# Substitutions in a nanobody modelled against ribosomal protein bL21

The starting design was a 120-residue nanobody, modelled on a face of bacterial large ribosomal subunit protein bL21 made mostly of β-strands. Both chains are numbered sequentially, without antibody numbering.

Target: MYAVIRSGGKQYRVSEGDVLRVEKLPAEVGETVQFDDVLMVGSGSEVKIGTPHVEGGSVKAEVLEQDRHRKVEVTKFKRRQGYRRHHGHRQPYTQVKITGISAG

Starting nanobody: QVQLVETGGGLVQAGGSLRLSCAASGNPSDFIIMGWFRQAPGKQRELVAAIDWDGPEVYADSVKGRFTISRDNTKGSVYLQMNSLKPEDTAVYYCAAWLFLHGYEAEEYWGRGTQVTVSS

The predicted pose of the binder on its target:
């Protein structure tokens, strides 16, 4: 059984037991969260597709890890004269383990 | 960029048949789910039929026994054979597909639609 969920403006195809990173959620490590924005649930020879979501559909997950913001230390120094630095910017994330999928 | 293009719509008399085709343009990829939706004037868009990459099919009750969905995974194409057409099948028919990416992300794609008109 799999579900397609929408969370944080992204869609994810998940199955029970999957461990994945999603857009950051306001939850603590160890907390169970529920995704109610379920777009699709597939099981064997059946698929339910929502318009826009599957009624009664839900996905439960356990929060395994939170992306923690480090305190930014302001350091005034010149690394290179006049150069613009390229800086990779990572999106905040929450790592979850899928614990259950309900088609409603 | 993947784009879906529907073909095969048109005007047909009640009791007739049409075959809709939907092809991905550019670099076709393996879509996990492909399907057809329709929207009649003043109504909400509804699922008509969908097909999983390995063949399981789902149909709306209103079309069961009359419509058949199929796909060609080598072309990234999906087809809808519509038999015993009724005036209430009149709608814009949209192709839809879901691409499942590495790392659990999914993307949905929609065609621009093709008109099917069934006259009495």
């Amino acid at each position: 059984m799999y579900a397609v969920i929408r969370s944080g403006g992204k869609q994810y195809r998940v199955s029970e037991g999957d461990v994945l990173r999603v857009e950051k959620l306001p939850a603590e490590v160890g907390e169970t969260v529920q995704f109610d924005d379920v777009l699709m649930v597939g099981s064997g020879s059946e698929v339910k597709i929502g318009t826009p979501h599957v009624e009664g559909g839900s996905v439960k997950a356990e929060v395994l890890e939170q992306d923690r913001h480090r305190k930014v230390e302001v350091t005034k120094f010149k690394r290179r004269q006049g150069y613009r630095r390229h800086h990779g910017h990572r999106q905040p994330y929450t790592q979850v383990k899928i614990t259950g999928i309900s088609a409603g | 960029q993947v784009q879906l293009v529907e073909t095969g719509g048109g005007l047909v008399q009640a009791g007739g048949s049409l075959r809709l085709s939907c092809a991905a343009s550019g670099n076709p990829s393996d879509f996990i789910i492909m399907g057809w939706f329709r929207q009649a004037p003043g109504k909400q868009r509804e699922l008509v039929a969908a097909i999983d990459w390995d063949g399981p099919e789902v149909y709306a009750d209103s079309v069961k026994g009359r419509f058949t969905i199929s796909r060609d995974n080598t072309k990234g194409s999906v087809y809808l054979q519509m038999n015993s057409l009724k005036p209430e099948d009149t709608a814009v028919y949209y192709c839809a597909a879901w691409l499942f990416l590495h790392g659990y992300e999914a993307e949905e794609y929609w065609g621009r639609g093709t008109q099917v008109t069934v006259s009495s």

CDR3 supplied most of the interface. Its Tyr104 and Ala106 formed backbone hydrogen bonds with target Arg13 and Gln11, respectively, while Glu105 made a salt bridge to target Lys10. Binder Trp98, Phe100 and Ile33 covered target Tyr2, Val4, Met40 and Ile49, and CDR2 reached target Ser45 and Val47.

All structures and effects described here were computed by prediction, and none was measured. Each mutant was made from, and compared with, the best design up to that point, called the template.

## 1. W98L

Trp98 in CDR3 rested against target Met40 and Ile49. The W98L substitution greatly reduced predicted affinity. The mutant could not be placed reliably on the target, suggesting that leucine was too small to replace the broad indole ring on this hydrophobic patch.

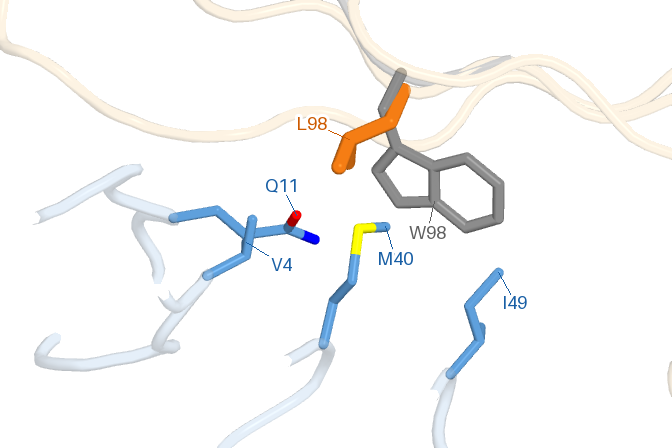
W98L superposed on the template's pose near target Val4, Gln11, Met40 and Ile49, with the old side chain gray, the new one orange and target residues blue. Throughout, dashed lines are the polar contacts of just the one model drawn; the discussion ignores those that don't recur across predictions.

## 2. A50I

Ala50 in CDR2 only grazed target Ile49. Of the template and the A50I mutant, the template was predicted to bind better. No dependable binding geometry emerged, perhaps because the larger, branched side chain did not fit the space available to alanine.

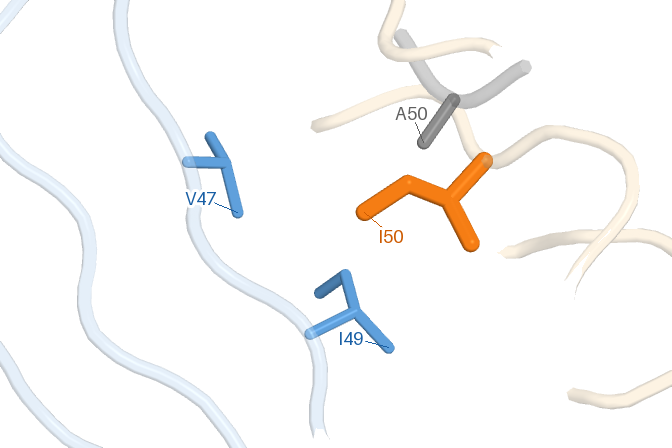
A50I beside target Val47 and Ile49.

## 3. A106V

Ala106 in CDR3 lay against target Gln11 and shared a backbone hydrogen bond with it. With A106V, predicted binding improved greatly. Valine kept these interactions and also reached target Val4, Tyr12 and Arg13. Its extra methyl groups probably filled a small gap, and its preference for extended backbones may have suited pairing with the target strand. This mutant became the template.

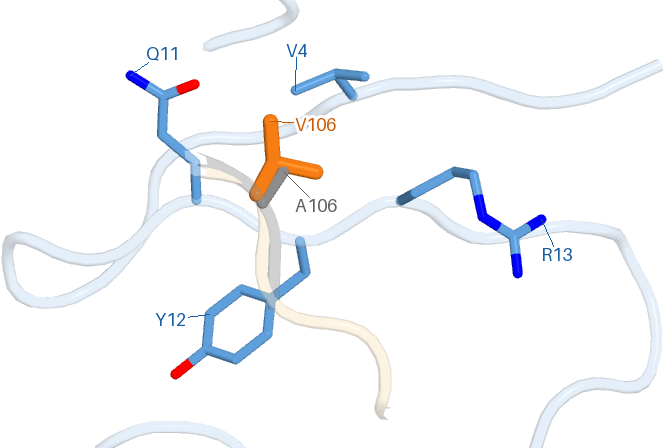
A106V among target Val4, Gln11, Tyr12 and Arg13.

## 4. Y104W

Tyr104 in CDR3 contacted target Tyr12, Asp18 and Leu20, with its backbone bonded to Arg13. The Y104W substitution reduced predicted affinity. Tryptophan retained all but the Tyr12 contact, and framework Phe37 lost its contact with target Ile49. The larger ring may have seated the nanobody slightly differently.

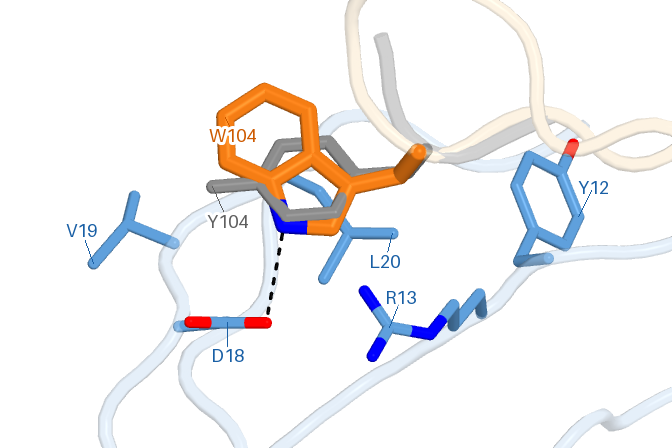
Y104W near target Tyr12, Arg13, Asp18 and Leu20.

## 5. V106Y

Val106 sat among target Val4, Gln11, Tyr12 and Arg13. Between the template and V106Y, the template was by far the better predicted binder. The mutant's placement was uncertain. A phenol ring probably could not fit here without pushing apart the hydrogen-bonded backbones.

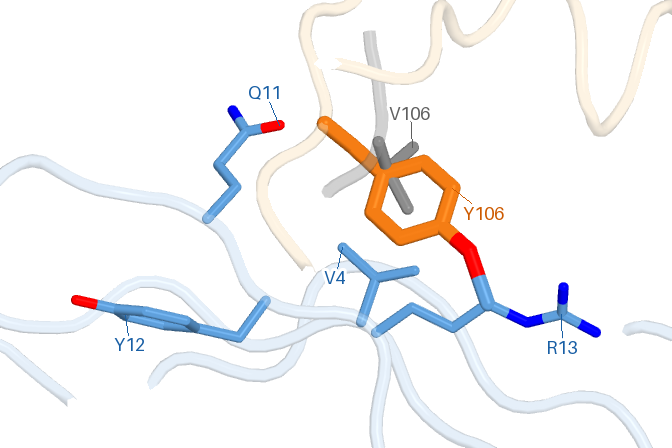
V106Y with target Val4, Gln11, Tyr12 and Arg13.

## 6. D52E

Asp52 in CDR2 made marginal contact with target Tyr2. With D52E, predicted binding held. Glutamate brushed target Tyr2, Glu46 and Val47 without engaging them firmly, so the longer acid apparently changed little. The template was retained.

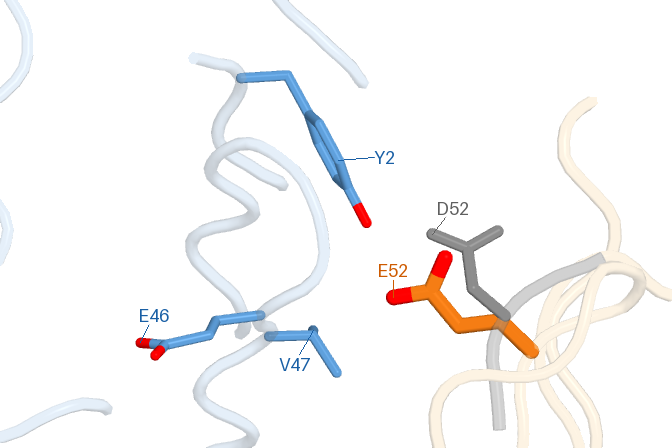
D52E near target Tyr2, Glu46 and Val47.

## 7. Y104R

The template's Tyr104 lay against target Tyr12, Asp18 and Leu20. The Y104R substitution sharply reduced predicted affinity. Arginine lost Tyr12 but kept the other contacts, including the backbone bond to Arg13, and added a salt bridge to target Asp18. These contacts did not explain so large a loss, and a new charge pair was evidently no guarantee of improvement.

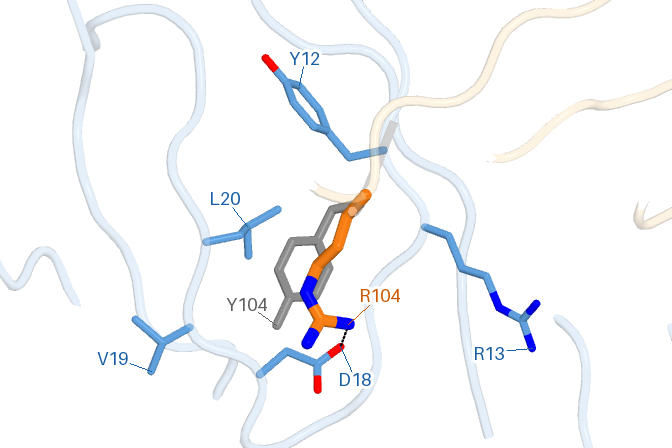
Y104R beside target Tyr12, Arg13, Asp18 and Leu20.

## 8. Y104Q

Here glutamine replaced the same tyrosine, which bridged target Tyr12, Asp18 and Leu20. Of the template and the Y104Q mutant, the better predicted binder was the template. Glutamine preserved the backbone bond and hydrogen-bonded to target Asp18, but gave up the ring's packing. The polar contact apparently did not compensate in this setting.

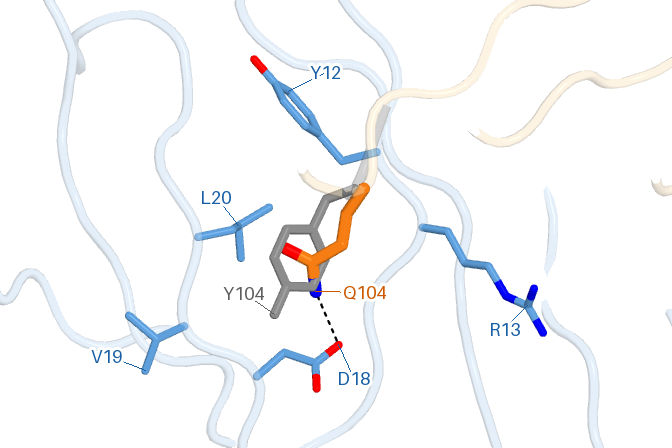
Y104Q near target Tyr12, Arg13, Asp18 and Leu20.

## 9. Y104A

Y104A removed the ring that touched target Tyr12, Asp18 and Leu20. Predicted binding worsened greatly. Only the backbone bond to target Arg13 remained at this position. Elsewhere, binder Glu105 gained packing against target Lys10, and binder Pro56 left target Ser45. A methyl group probably covered too little of this surface.

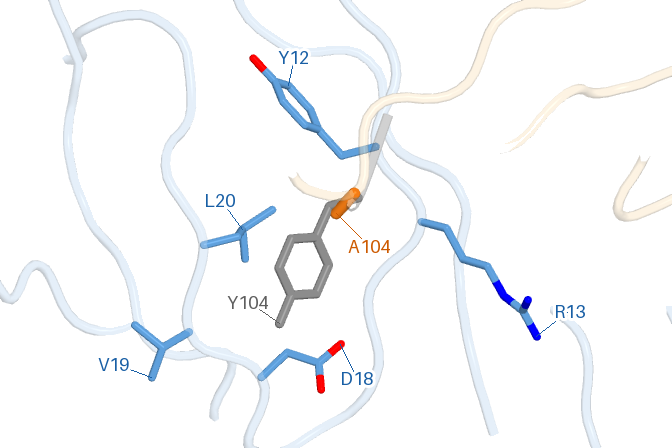
Y104A with target Tyr12, Arg13, Asp18 and Leu20.

## 10. F100G

Phe100 in CDR3 covered target Tyr2, Val4 and Arg13. The F100G substitution greatly enhanced predicted affinity. Glycine made no persistent contact, but CDR1 gained some: Ile32 with target Tyr2 and Arg13, and Ile33 with Val47. Framework Phe37 lost target Ile49 and Thr51. The phenyl ring may have been holding CDR1 away from the target, or glycine may have let CDR3 relax. This mutant became the template.

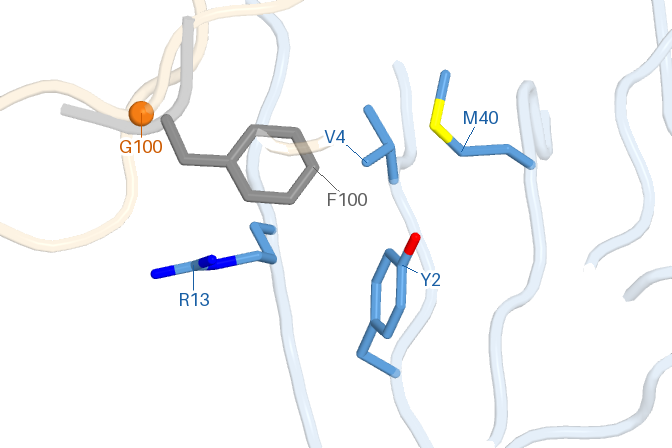
F100G near target Tyr2, Val4, Arg13 and Met40.

## 11. A50S

Ala50 still lay just within reach of target Ile49. Of the template and A50S, the template was predicted to bind much better. Serine only skimmed target Val47. Binder Ile32 and Asp52 lost their interactions with target Tyr2, and Ile33 lost Ile49. Contacts formed from binder Phe37, Val58 and Glu105 to target Ile49, Glu46 and Lys10, respectively. A hydroxyl beside hydrophobic residues may have unsettled the interface, which together with A50I suggested a need for a small, nonpolar side chain.

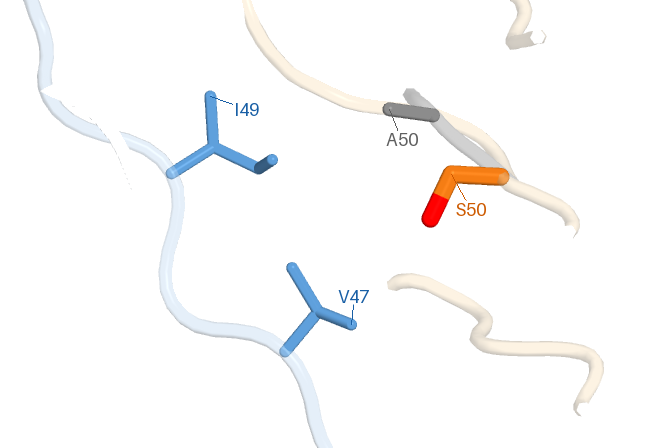
A50S next to target Val47 and Ile49.

## 12. P56R

Pro56 in CDR2 touched target Ser45 and Glu46. With P56R, predicted binding improved. Arginine kept both contacts, extended to target Gly42 and Val47, and hydrogen-bonded to the backbone of Gly44. Binder Trp53 also gained contact with target Tyr2. The long side chain probably suited this glycine-rich turn, where backbone carbonyls are accessible to a donor. This mutant became the template.

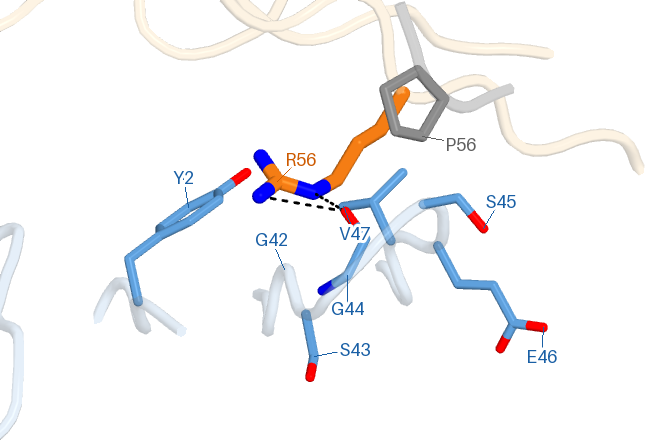
P56R along target Gly42, Gly44, Ser45, Glu46 and Val47.

## 13. W53E

Trp53 in CDR2 leaned on target Tyr2 and Arg13. The W53E substitution was approximately neutral for predicted affinity. Glutamate exchanged the ring's packing for a salt bridge to target Arg13. Either the two were of similar value or the position contributed little. The template was retained.

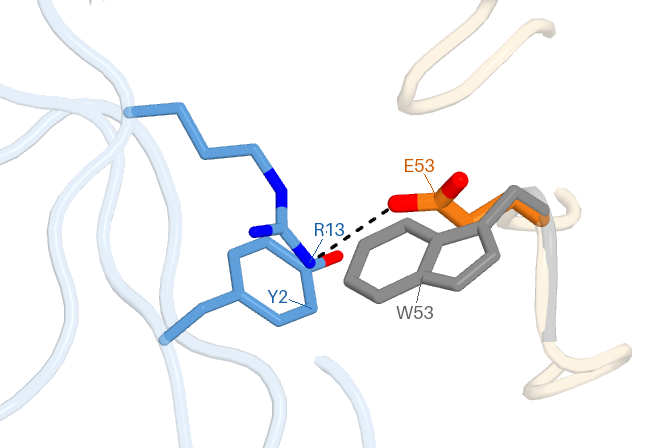
W53E beside target Tyr2 and Arg13.

## 14. W53S

Serine next replaced the same tryptophan, which lay over target Tyr2 and Arg13. Of the template and W53S, neither was clearly the better predicted binder. Serine made no lasting contact. Binder Ile32 gained target Val4, and Trp98 took over from Ile33 and Val58 at target Ile49. Position 53 therefore appeared to contribute little, and the template was kept.

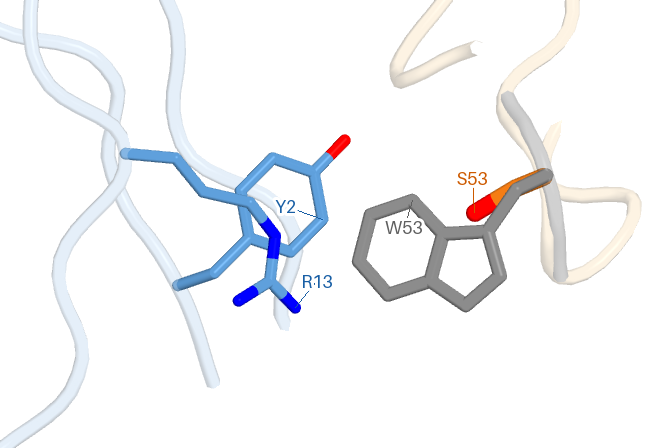
W53S near target Tyr2 and Arg13.

## 15. Y104K

In the current template, Tyr104 contacted target Asp18 and Leu20, with its backbone bonded to Arg13. With Y104K, predicted binding held. Lysine kept only the backbone bond, and binder Glu105 lost its interactions with target Lys10 and Tyr12. Meanwhile, hydrogen bonds formed from the binder's Gly100 backbone to target Arg13 and from His102 to Asp18, and Ile32 reached target Val4. These gains may have offset the losses. Because the template had changed since Y104R, the contrast could not be assigned to lysine alone. Tyr104 was retained.

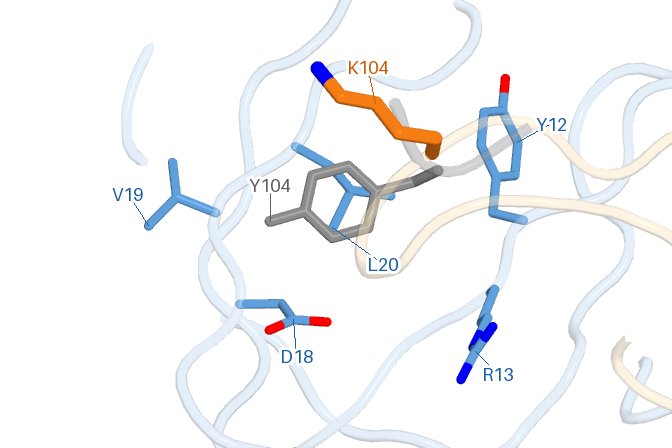
Y104K near target Tyr12, Arg13, Asp18 and Leu20.

## 16. I32Y

Ile32 in CDR1 rested on target Arg13. The I32Y substitution reduced predicted affinity. Tyrosine kept that contact, but binder Ile33 lost target Val47, and Ala50 replaced Val58 against target Ile49. The bulkier ring may have shifted its neighbours on the hydrophobic patch.

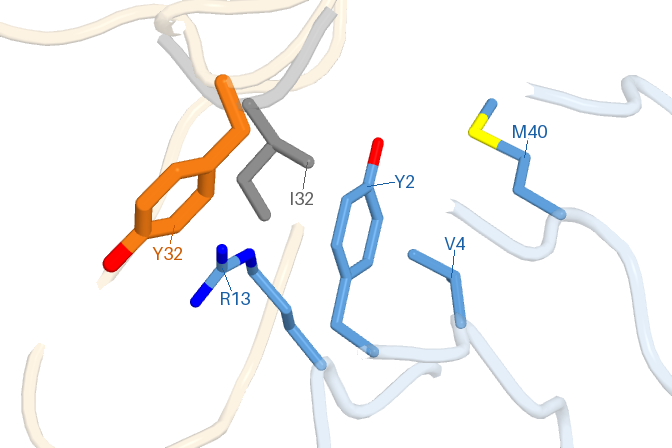
I32Y with target Tyr2, Val4, Arg13 and Met40.

## 17. V106H

Val106 remained nestled among target Val4, Gln11, Tyr12 and Arg13. Of the template and V106H, the template was much the stronger predicted binder. The modelling did not settle on a trustworthy complex. Like tyrosine, histidine probably brought a ring too large and polar for this site.

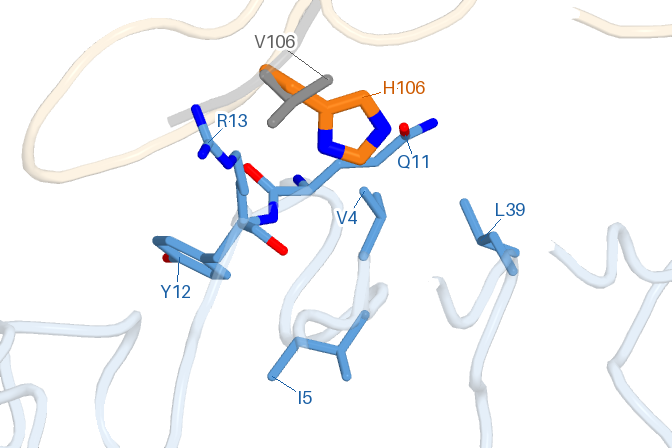
V106H superposed on the template's pose near target Val4, Gln11, Tyr12 and Arg13.

## 18. D52L

Asp52 in CDR2 now formed a hydrogen bond with target Tyr2. With D52L, predicted binding worsened greatly. Leucine lost this bond and lay against target Val47, which binder Ile33 no longer touched. Binder Arg56 left target Gly42 and Ser45 and bonded to Tyr2 and the Ser43 backbone, while Phe37 reached target Thr51. Since glutamate had been tolerated, an acidic or at least polar group here probably helped organise CDR2.

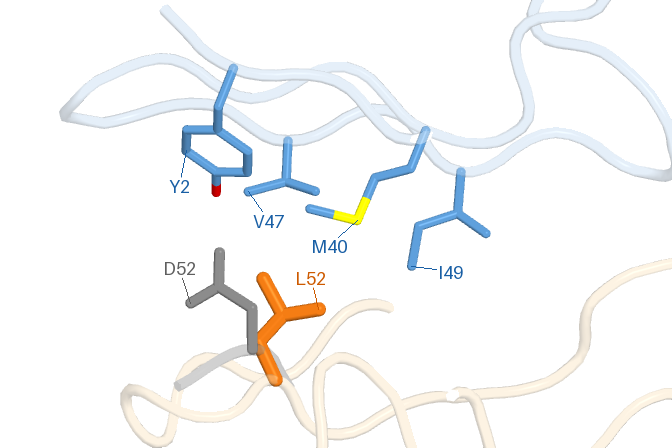
D52L among target Tyr2, Met40, Val47 and Ile49.

## The final design and what the target favored

The best design was P56R/F100G/A106V. Its interface was modelled with confidence, and its predicted binding was far better than that of the starting nanobody.

Final nanobody: QVQLVETGGGLVQAGGSLRLSCAASGNPSDFIIMGWFRQAPGKQRELVAAIDWDGREVYADSVKGRFTISRDNTKGSVYLQMNSLKPEDTAVYYCAAWLGLHGYEVEEYWGRGTQVTVSS

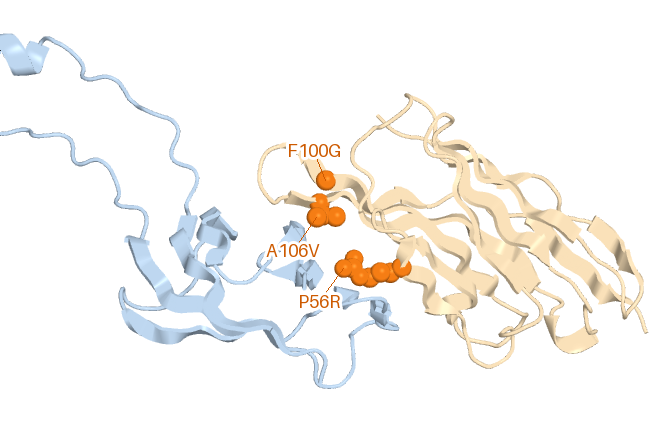
The final complex, with the target pale blue, the binder pale orange and the side chains that differ from the start as orange spheres.

The predictions favored a CDR3 that paired its backbone with target Gln11 and Arg13, with compact, nonpolar valine at binder position 106. Nearby, binder Glu105 and Glu108 formed salt bridges to target Lys10 and Arg6, although neither was varied. Tyrosine was the safest choice at 104, where lysine matched it in one template and other replacements fared worse.

On the hydrophobic patch of target Met40, Val47 and Ile49, the models favored the large ring of binder Trp98 and a small, nonpolar Ala50, accompanied by Ile33, Leu47 and Val58. They also preferred glycine at 100, isoleucine at 32, an acid at 52 near target Tyr2, and arginine at 56 to reach the target's Gly44 backbone. Position 53 was permissive.

The predictions argued against rings at 106, tyrosine at 32, phenylalanine at 100, leucine at 52 or 98, and added bulk or polarity at 50. They also cautioned against judging a residue by its own contacts, since a mutant that gained a salt bridge fared much worse and one that lost a side chain fared much better.